A binder for this site on a pyridoxamine 5'-phosphate oxidase N-terminal domain-containing protein faces a mixed chemical problem. Hydrophobic side chains and tyrosine rings lie close to arginines, a lysine and exposed backbone groups, so the binder must cover nonpolar surface without leaving polar groups stranded. All structures and binding effects described here are computed, and none of the binders has been made or measured.

The target sequence is: MATYPVNPRDPDPAYLDFWRERHLCTLTTLRPDGTPHVVPVGVTYDPEAGLARVITNKSSTKVANVLAAAGPEGARAAVCQVDGRRWATLEGRACVRTEPARIAEAERRYAERYTREPSPNPSRVVIEIELTSAMGRG

The starting design, a 72-residue minibinder, is: SKFNFDFDLENLTEEEFLKVADEVENIILEDFDGENLEELKAFIRELLKKNPGEKSREMLEYLLDFLEKSSS

The two are predicted to dock like this:
């Protein structure tokens, strides 16, 4: 299988369309002992900002992993979605954002992609992944 | 349990199966915490035993397969 590099800030239309379709994704974060933690998530992809966003609960393991590994450049993280022969991965450095405006933006983008307003949750945070690479074939 | 629905889960119509499957997917997408992964898988397996229709079975099987592949 050939690797298909993509510019995360300037993806081709088919790649972007794949991220606009409703798909379950995975998020990989690293536990403090360096082992991978992989769980299902929703993802929204923002090439203009160079971000992927994951809404989640502040008490979740994925949030704890990002906070524990955070340094000046953030924690390493990747998101992936697969649909038959189509696949896409976004990689970068993650941080947890708690600012209401950032959570609201992530919720709006989630609602656009998944055609559903997220349920109200006062414990919601957003993991923002500042993208450093992208790959796949949409 | 942790999955609270306003339907009687013993006698679901196909429309109700689809609504339950949609709510399961939304739990996954919105705030999934990972700590209840095995409970969520078990819940889906119990729904599949109740003989859903073809469309709802396909959705539930997709969700279960996705959760099985996401375990580590």
């Amino acid at each position: 299988m050939a690797t298909y590099p993509v510019n995360p800030r300037d993806p081709d239309p088919a790649y972007l369309d794949f991220w606009r379709e409703r798909h379950l994704c995975t998020l990989t974060t690293l536990r403090p002992d360096g082992t991978p933690h992989v769980v299902p998530v929703g993802v929204t992809y923002d090439p203009e900002a160079g971000l992927a966003r994951v809404i989640t609960n502040k008490s979740s393991t994925k949030v704890a992993n990002v906070l524990a590994a955070a340094g000046p450049e953030g924690a390493r993280a990747a998101v992936c979605q697969v649909d038959g022969r189509r696949w896409a991965t976004l990689e970068g450095r993650a941080c947890v954002r708690t600012e209401p405006a950032r959570i609201a933006e992530a919720e709006r983008r989630y609602a656009e992609r998944y055609t559903r307003e997220p349920s109200p949750n006062p414990s919601r945070v957003v993991i923002e992944i500042e993208l450093t690479s992208a790959m796949g074939r949409g | 349990s942790k999955f609270n629905f306003d339907f009687d889960l013993e006698n679901l119509t196909e429309e109700e199966f689809l609504k339950v499957a949609d709510e399961v997917e939304n739990i996954i997408l919105e705030d999934f915490d990972g700590e209840n992964l095995e409970e969520l898988k078990a819940f889906i397996r119990e729904l599949l035993k109740k003989n859903p229709g073809e469309k709802s079975r396909e959705m539930l099987e997709y969700l279960l397969d996705f959760l099985e592949k996401s375990s580590s």

The binder docks mainly through the end of its first helix and the following loop. Its L29 rests against target L24, G42, Y110 and Y114 and makes a backbone-to-backbone hydrogen bond with G42, while nearby acidic residues pair with target R22, R116 and R124. Each mutant is built on the reference, the best design so far, and compared with it. Substitutions always refer to the binder.

With E25→Y + L63→Q, predicted binding is weaker. In the reference, E25 on the first helix forms a salt bridge with target R22, and L63 on the third only grazes target L24. The mutant has no reliable docked arrangement, so the loss of a charge pair cannot be separated from the possible cost of making a hydrophobic helix position polar.

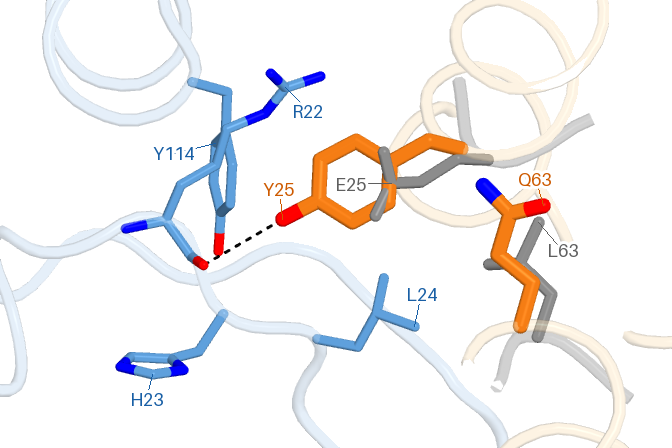
E25→Y + L63→Q near target R22, H23, L24 and Y114, with old side chains gray, new ones orange and target residues blue. Here and below, any dashes link polar atoms that lie close in one sampled model; the description keeps to bonds found in a majority of the models.

E30→Q + D65→A improves the modelled interface. At the end of the first helix, E30 forms a salt bridge with target R116. Q30 gives that up and hydrogen-bonds to target Y110, while still packing against Y110 and P118 and bonding to the backbone of S119. A neutral amide, which both donates and accepts hydrogen bonds, may suit this partly covered spot better than a charge. Position 65 makes no lasting contact either way, though an indirect effect is possible. This mutant becomes the reference.

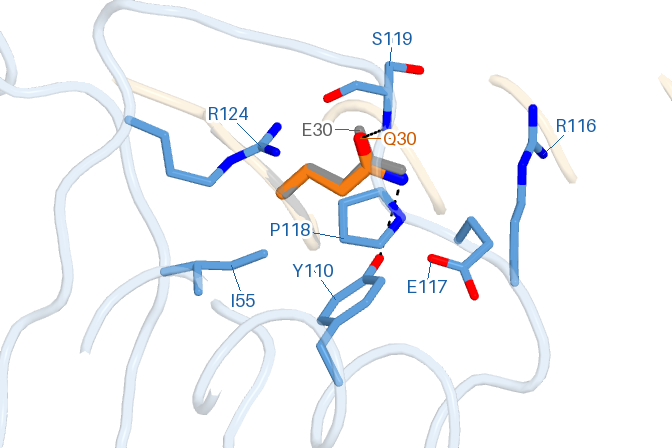
E30→Q with target I55, Y110, R116, E117, P118, S119 and R124.

E25→K + N26→R + D31→E makes predicted binding much weaker. In the reference, E25 pairs with target R22, N26 lies against R116, and D31 in the loop engages N121 and R124. The mutant cannot be placed with confidence. Repulsion is a plausible cause, since the new lysine and arginine both face target arginines.

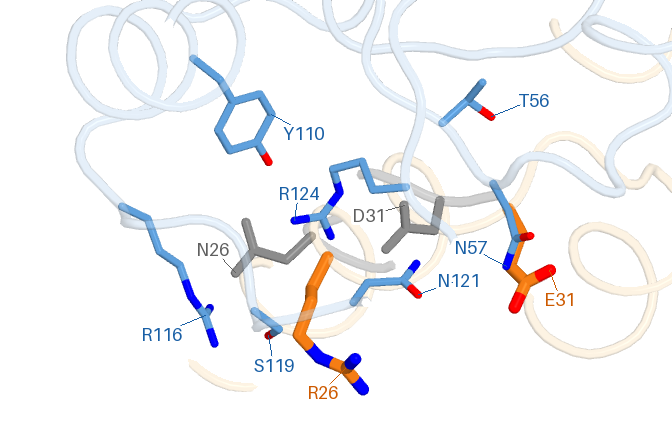
D31→E and N26→R, laid onto the earlier design's pose, with target T56, N57, Y110, R116, S119, N121 and R124.

E25→F + L29→S + L37→A leaves predicted binding essentially unchanged. F25 exchanges the salt bridge for packing against target R22, H23, L24 and Y114. S29 no longer reaches L24, but keeps the backbone bond to G42 and adds a hydrogen bond to Y110. Position 37, on the second helix, stays off the interface, and binder S71 loses its packing on target H37 and V38. Gains and losses may cancel, and the reference stays.

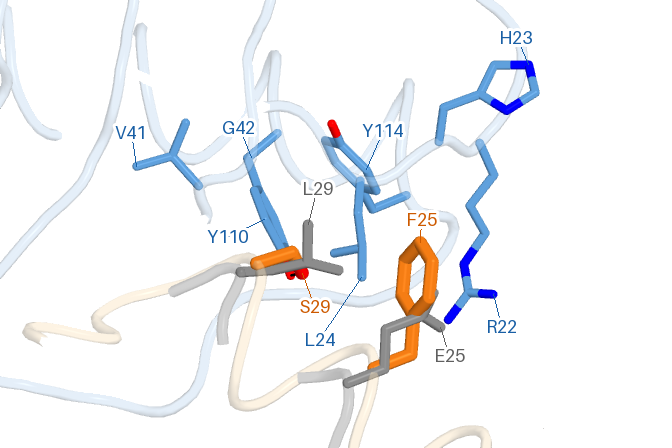
L29→S and E25→F with target R22, H23, L24, V41, G42, Y110 and Y114.

The modelled interface deteriorates sharply with E23→V + L29→I. Valine cannot reproduce the salt bridge from E23 to target R116, and isoleucine changes the shape of the side chain lying between target L24 and the tyrosines. Both branch next to the backbone, which helices tend to disfavor, but with no dependable pose the cause remains uncertain.

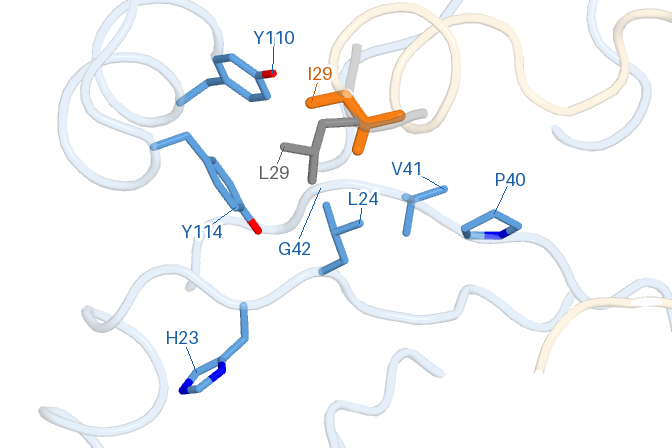
L29→I with target H23, L24, P40, V41, G42, Y110 and Y114.

For F32→V + S70→I + S71→K, predicted binding is weaker. V32 preserves the loop's contacts with target P40 and K62, and I70 gains packing on T26 and P40. In the binder's tail, however, S71 hydrogen-bonds to the backbone of target V38 and packs on H37, whereas K71 merely brushes V38. Binder Q30 and D31 also lose their bonds to target S119 and N121. The added hydrophobic contact apparently does not repay these losses.

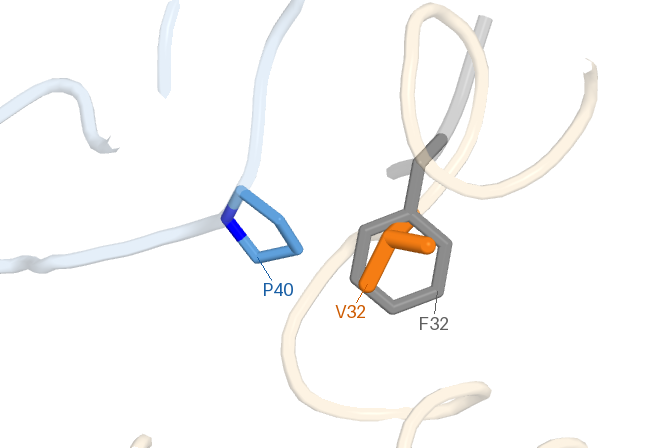
F32→V beside target P40.

I28→V + L67→Q gives much weaker predicted binding and no trustworthy pose. I28 on the first helix covers target L24 and P40, and L67 on the third lightly touches P40. Shortening one and making the other polar may erode both this hydrophobic patch and the packing between the binder's helices.

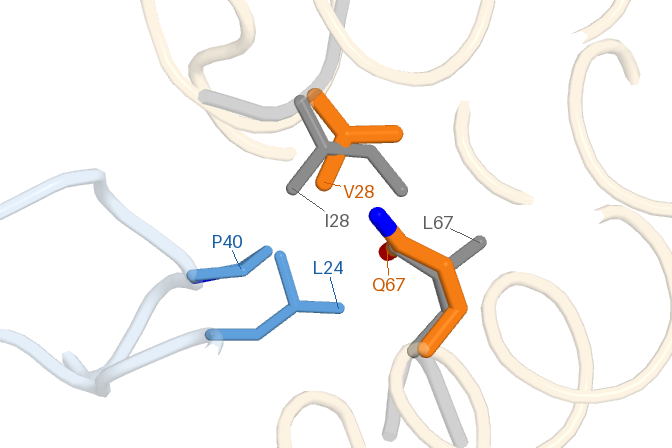
I28→V + L67→Q with target L24 and P40.

D31→G + F66→M improves the modelled interface greatly. G31 abandons the aspartate's bonds to target N121 and R124, and its backbone hydrogen-bonds to N57. On the third helix, M66 touches only target L24, where phenylalanine also covered C25, T26 and P40, and binder S70 now packs on target V39. Glycine may let the loop adopt a better shape, and flexible methionine may let the binder settle more comfortably, but neither is tested alone. Both pass into the new reference.

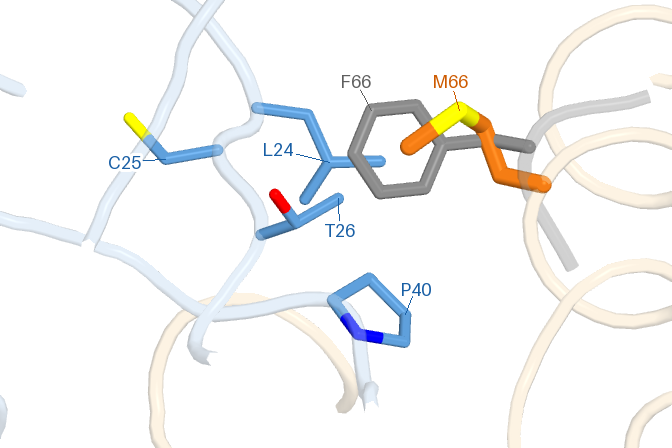
F66→M with target L24, C25, T26 and P40.

Predicted binding becomes far weaker with I28→T + L29→N. The original pair covers target L24, P40 and the tyrosines, and the mutant finds no convincing placement. Two polar groups on this largely nonpolar surface would probably shed water without gaining enough in return.

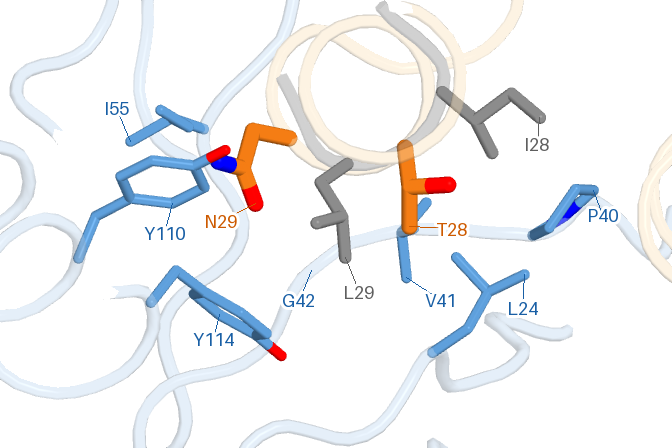
L29→N and I28→T, laid onto the earlier design's pose, with target L24, P40, V41, G42, I55, Y110 and Y114.

E23→Q + Q30→V causes a large deterioration of the modelled interface. Q23 loses the salt bridge to target R116 and finds no stable substitute. V30 still packs on target I55, Y110 and P118, but cannot bond to the S119 backbone. Binder N26 also switches its hydrogen bond from target R22 to Y110, and L29 loses its packing on G42. Packing at position 30 seems insufficient once these polar anchors are gone.

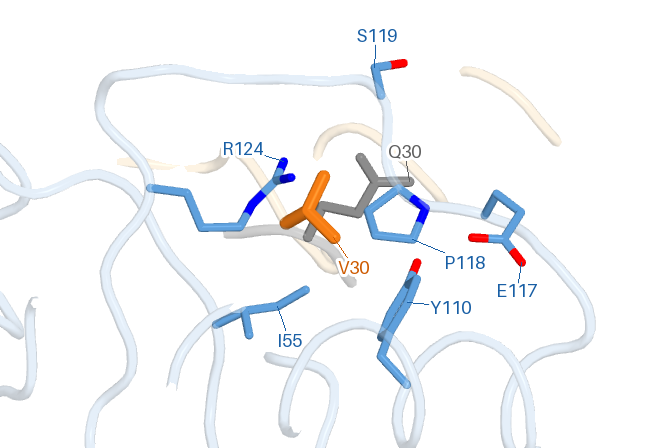
Q30→V with target I55, Y110, E117, P118, S119 and R124.

With E25→W + S72→T, the modelled interface deteriorates. W25 replaces the salt bridge with packing on target R22 and L24, and the terminal T72 gains a backbone bond to target R31. Meanwhile binder N26 loses its bond to target R22, and G31 its bond to N57. The bulky indole may nudge its neighbors out of position.

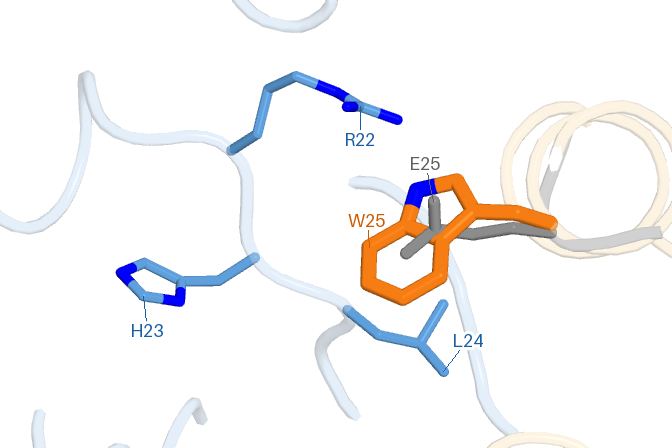
E25→W with target R22, H23 and L24.

N26→S + L29→I weakens predicted binding substantially. S26 hydrogen-bonds to target R116 instead of R22. I29 keeps leucine's packing partners and adds V41, but loses the backbone bond to G42. Binder Q30 also slips off target I55, and G31 off N57. Isoleucine may hold the helix end in a less suitable position despite being as hydrophobic as leucine.

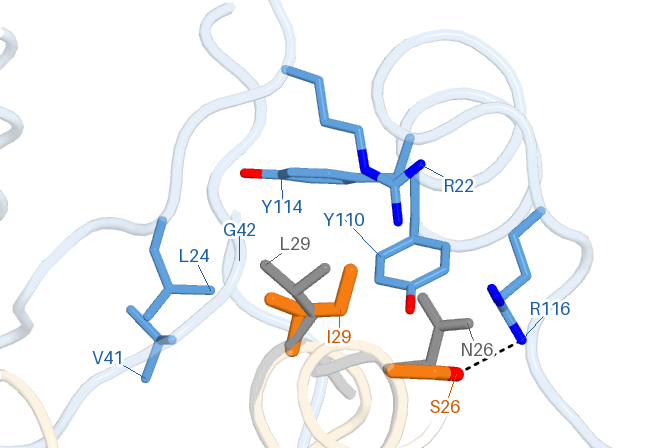
L29→I and N26→S with target R22, L24, V41, G42, Y110, Y114 and R116.

N26→Y + L29→S + F32→P also leaves predicted binding much weaker. The binder shifts on the target, with Y26 leaving R22 for the backbone of E117 and S119. S29 keeps the G42 bond but loses L24 and Y114, and P32 trades P40 and K62 for a backbone bond to N57. Other hydrogen bonds form, while binder D22 loses its salt bridge to target R116. Serine at 29 was tolerated in a mutant carrying F25, so its cost probably depends on its neighbors.

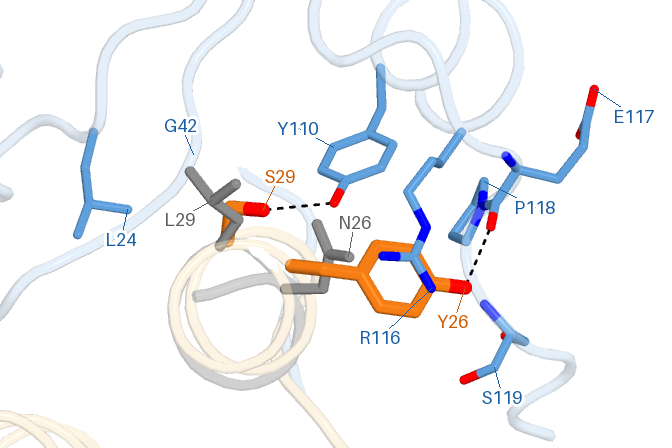
L29→S and N26→Y with target L24, G42, Y110, R116, E117, P118 and S119.

E25→F + N26→H + D33→E makes predicted binding stronger. F25 gives up the salt bridge to pack on target L24. H26 leaves R22, hydrogen-bonds to Y110 and lies against Y110, Y114 and R116, a good setting for a polar ring. In the loop, D33 reaches target S59 and S60, while the longer E33 packs on S60 and T61, bonds to H37 and engages both the charge and backbone of K62. Binder F32 loses its contacts, and the G31 backbone bonds to target K62 in place of N57. All three substitutions enter the reference, with the credit undivided.

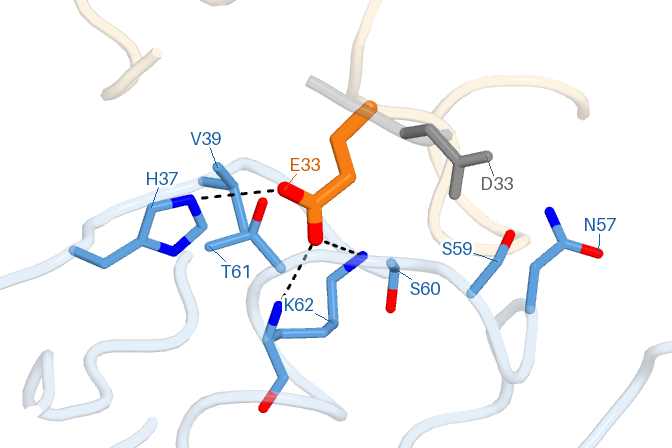
D33→E with target H37, V39, N57, S59, S60, T61 and K62.

The modelled interface deteriorates severely with D8→S + S72→N, and no reliable pose remains. D8 sits in a loop with no persistent target contact, and S72 bonds to target R31 through its backbone, which asparagine could also do. The contacts do not explain this result.

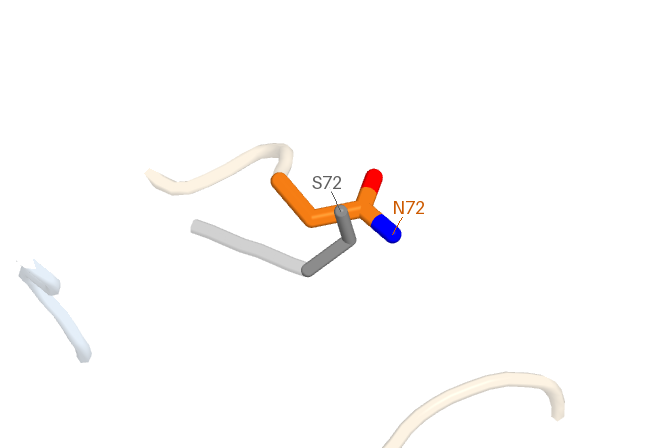
S72→N, with no target residue close enough to be drawn.

E10→K + E14→Y + L29→A yields much weaker predicted binding, again without a credible pose. E10 and E14 lie away from the interface, whereas alanine at 29 would remove most of the side chain that meets target L24, Y110 and Y114. That is a likely contributor, although the distant substitutions could affect the binder's fold or overall charge.

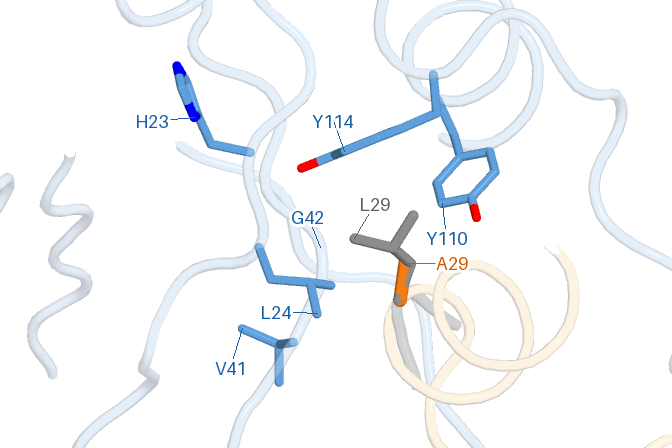
L29→A with target H23, L24, V41, G42, Y110 and Y114.

F25→L + L67→M makes the modelled interface deteriorate markedly. F25 packs on target L24 and L67 skims P40. Both positions stay hydrophobic, yet the mutant does not dock convincingly, which suggests that shape matters at one or both.

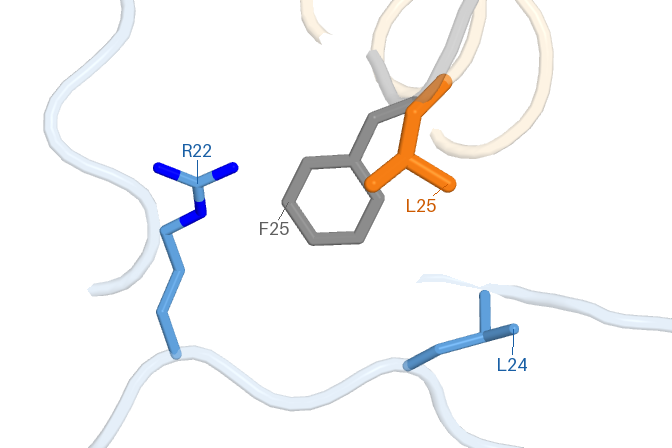
F25→L with target R22 and L24.

With E23→D + I27→A, predicted binding is far weaker. D23 keeps the salt bridge to target R116, and position 27 has no steady contact before or after. The losses appear further along, where binder Q30, G31 and E33 let go of target I55, T56 and H37, respectively. A shorter acid may pull the helix out of position, or I27 may support the binder's own structure.

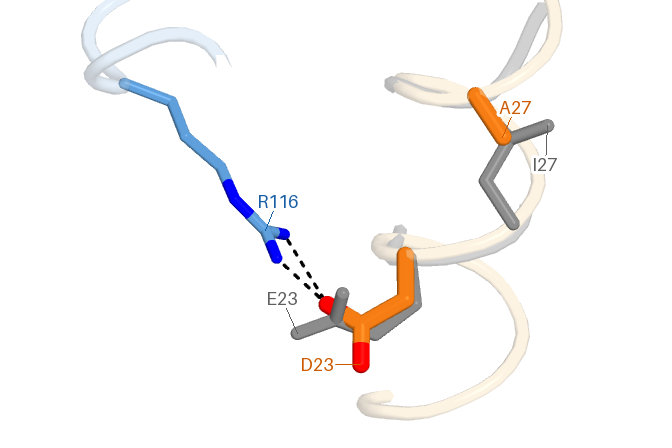
E23→D + I27→A near target R116.

The best design carries E25→F + N26→H + E30→Q + D31→G + D33→E + D65→A + F66→M. Its modelled interface is confident, and its predicted binding is much stronger than that of the starting design.

Its sequence is: SKFNFDFDLENLTEEEFLKVADEVFHIILQGFEGENLEELKAFIRELLKKNPGEKSREMLEYLLAMLEKSSS

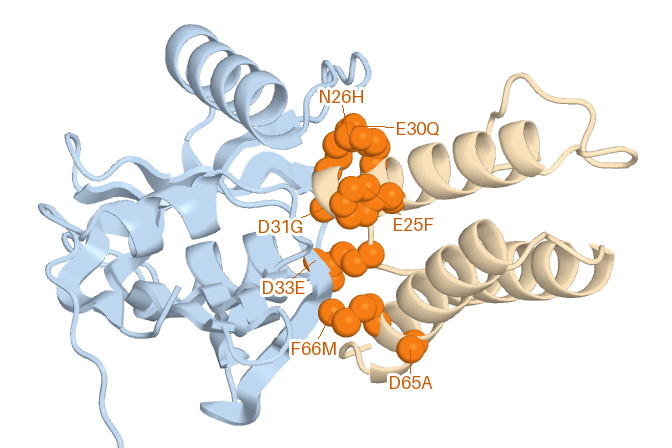
The whole final complex, with the target pale blue, the binder pale orange and side chains that differ from the start as orange spheres.

For this target, the predictions favor a hydrophobic center of well-fitting side chains. Binder F25, I28, L29, Y62 and M66 gather around target L24, with I28 also covering P40 and L29 reaching the tyrosines and the G42 backbone. Beside them, they favor neutral or weakly basic hydrogen-bonding residues, H26 and Q30, against target Y110. Acids suit the rim, where binder D22 and E23 meet target R22 and R116, and E33 meets K62. Glycine at binder position 31 and serine at 71 allow backbone bonds to the target's strands.

The predictions argue against positive charges facing the arginines, shortening or neutralizing E23, putting isoleucine at 29, and making 28 and 29 polar together. Because substitutions come in groups, these preferences are inferences. Extra contacts alone are a poor guide: the favored design gives up several of the original salt bridges, and mutants that gain packing while losing backbone hydrogen bonds repeatedly fare worse.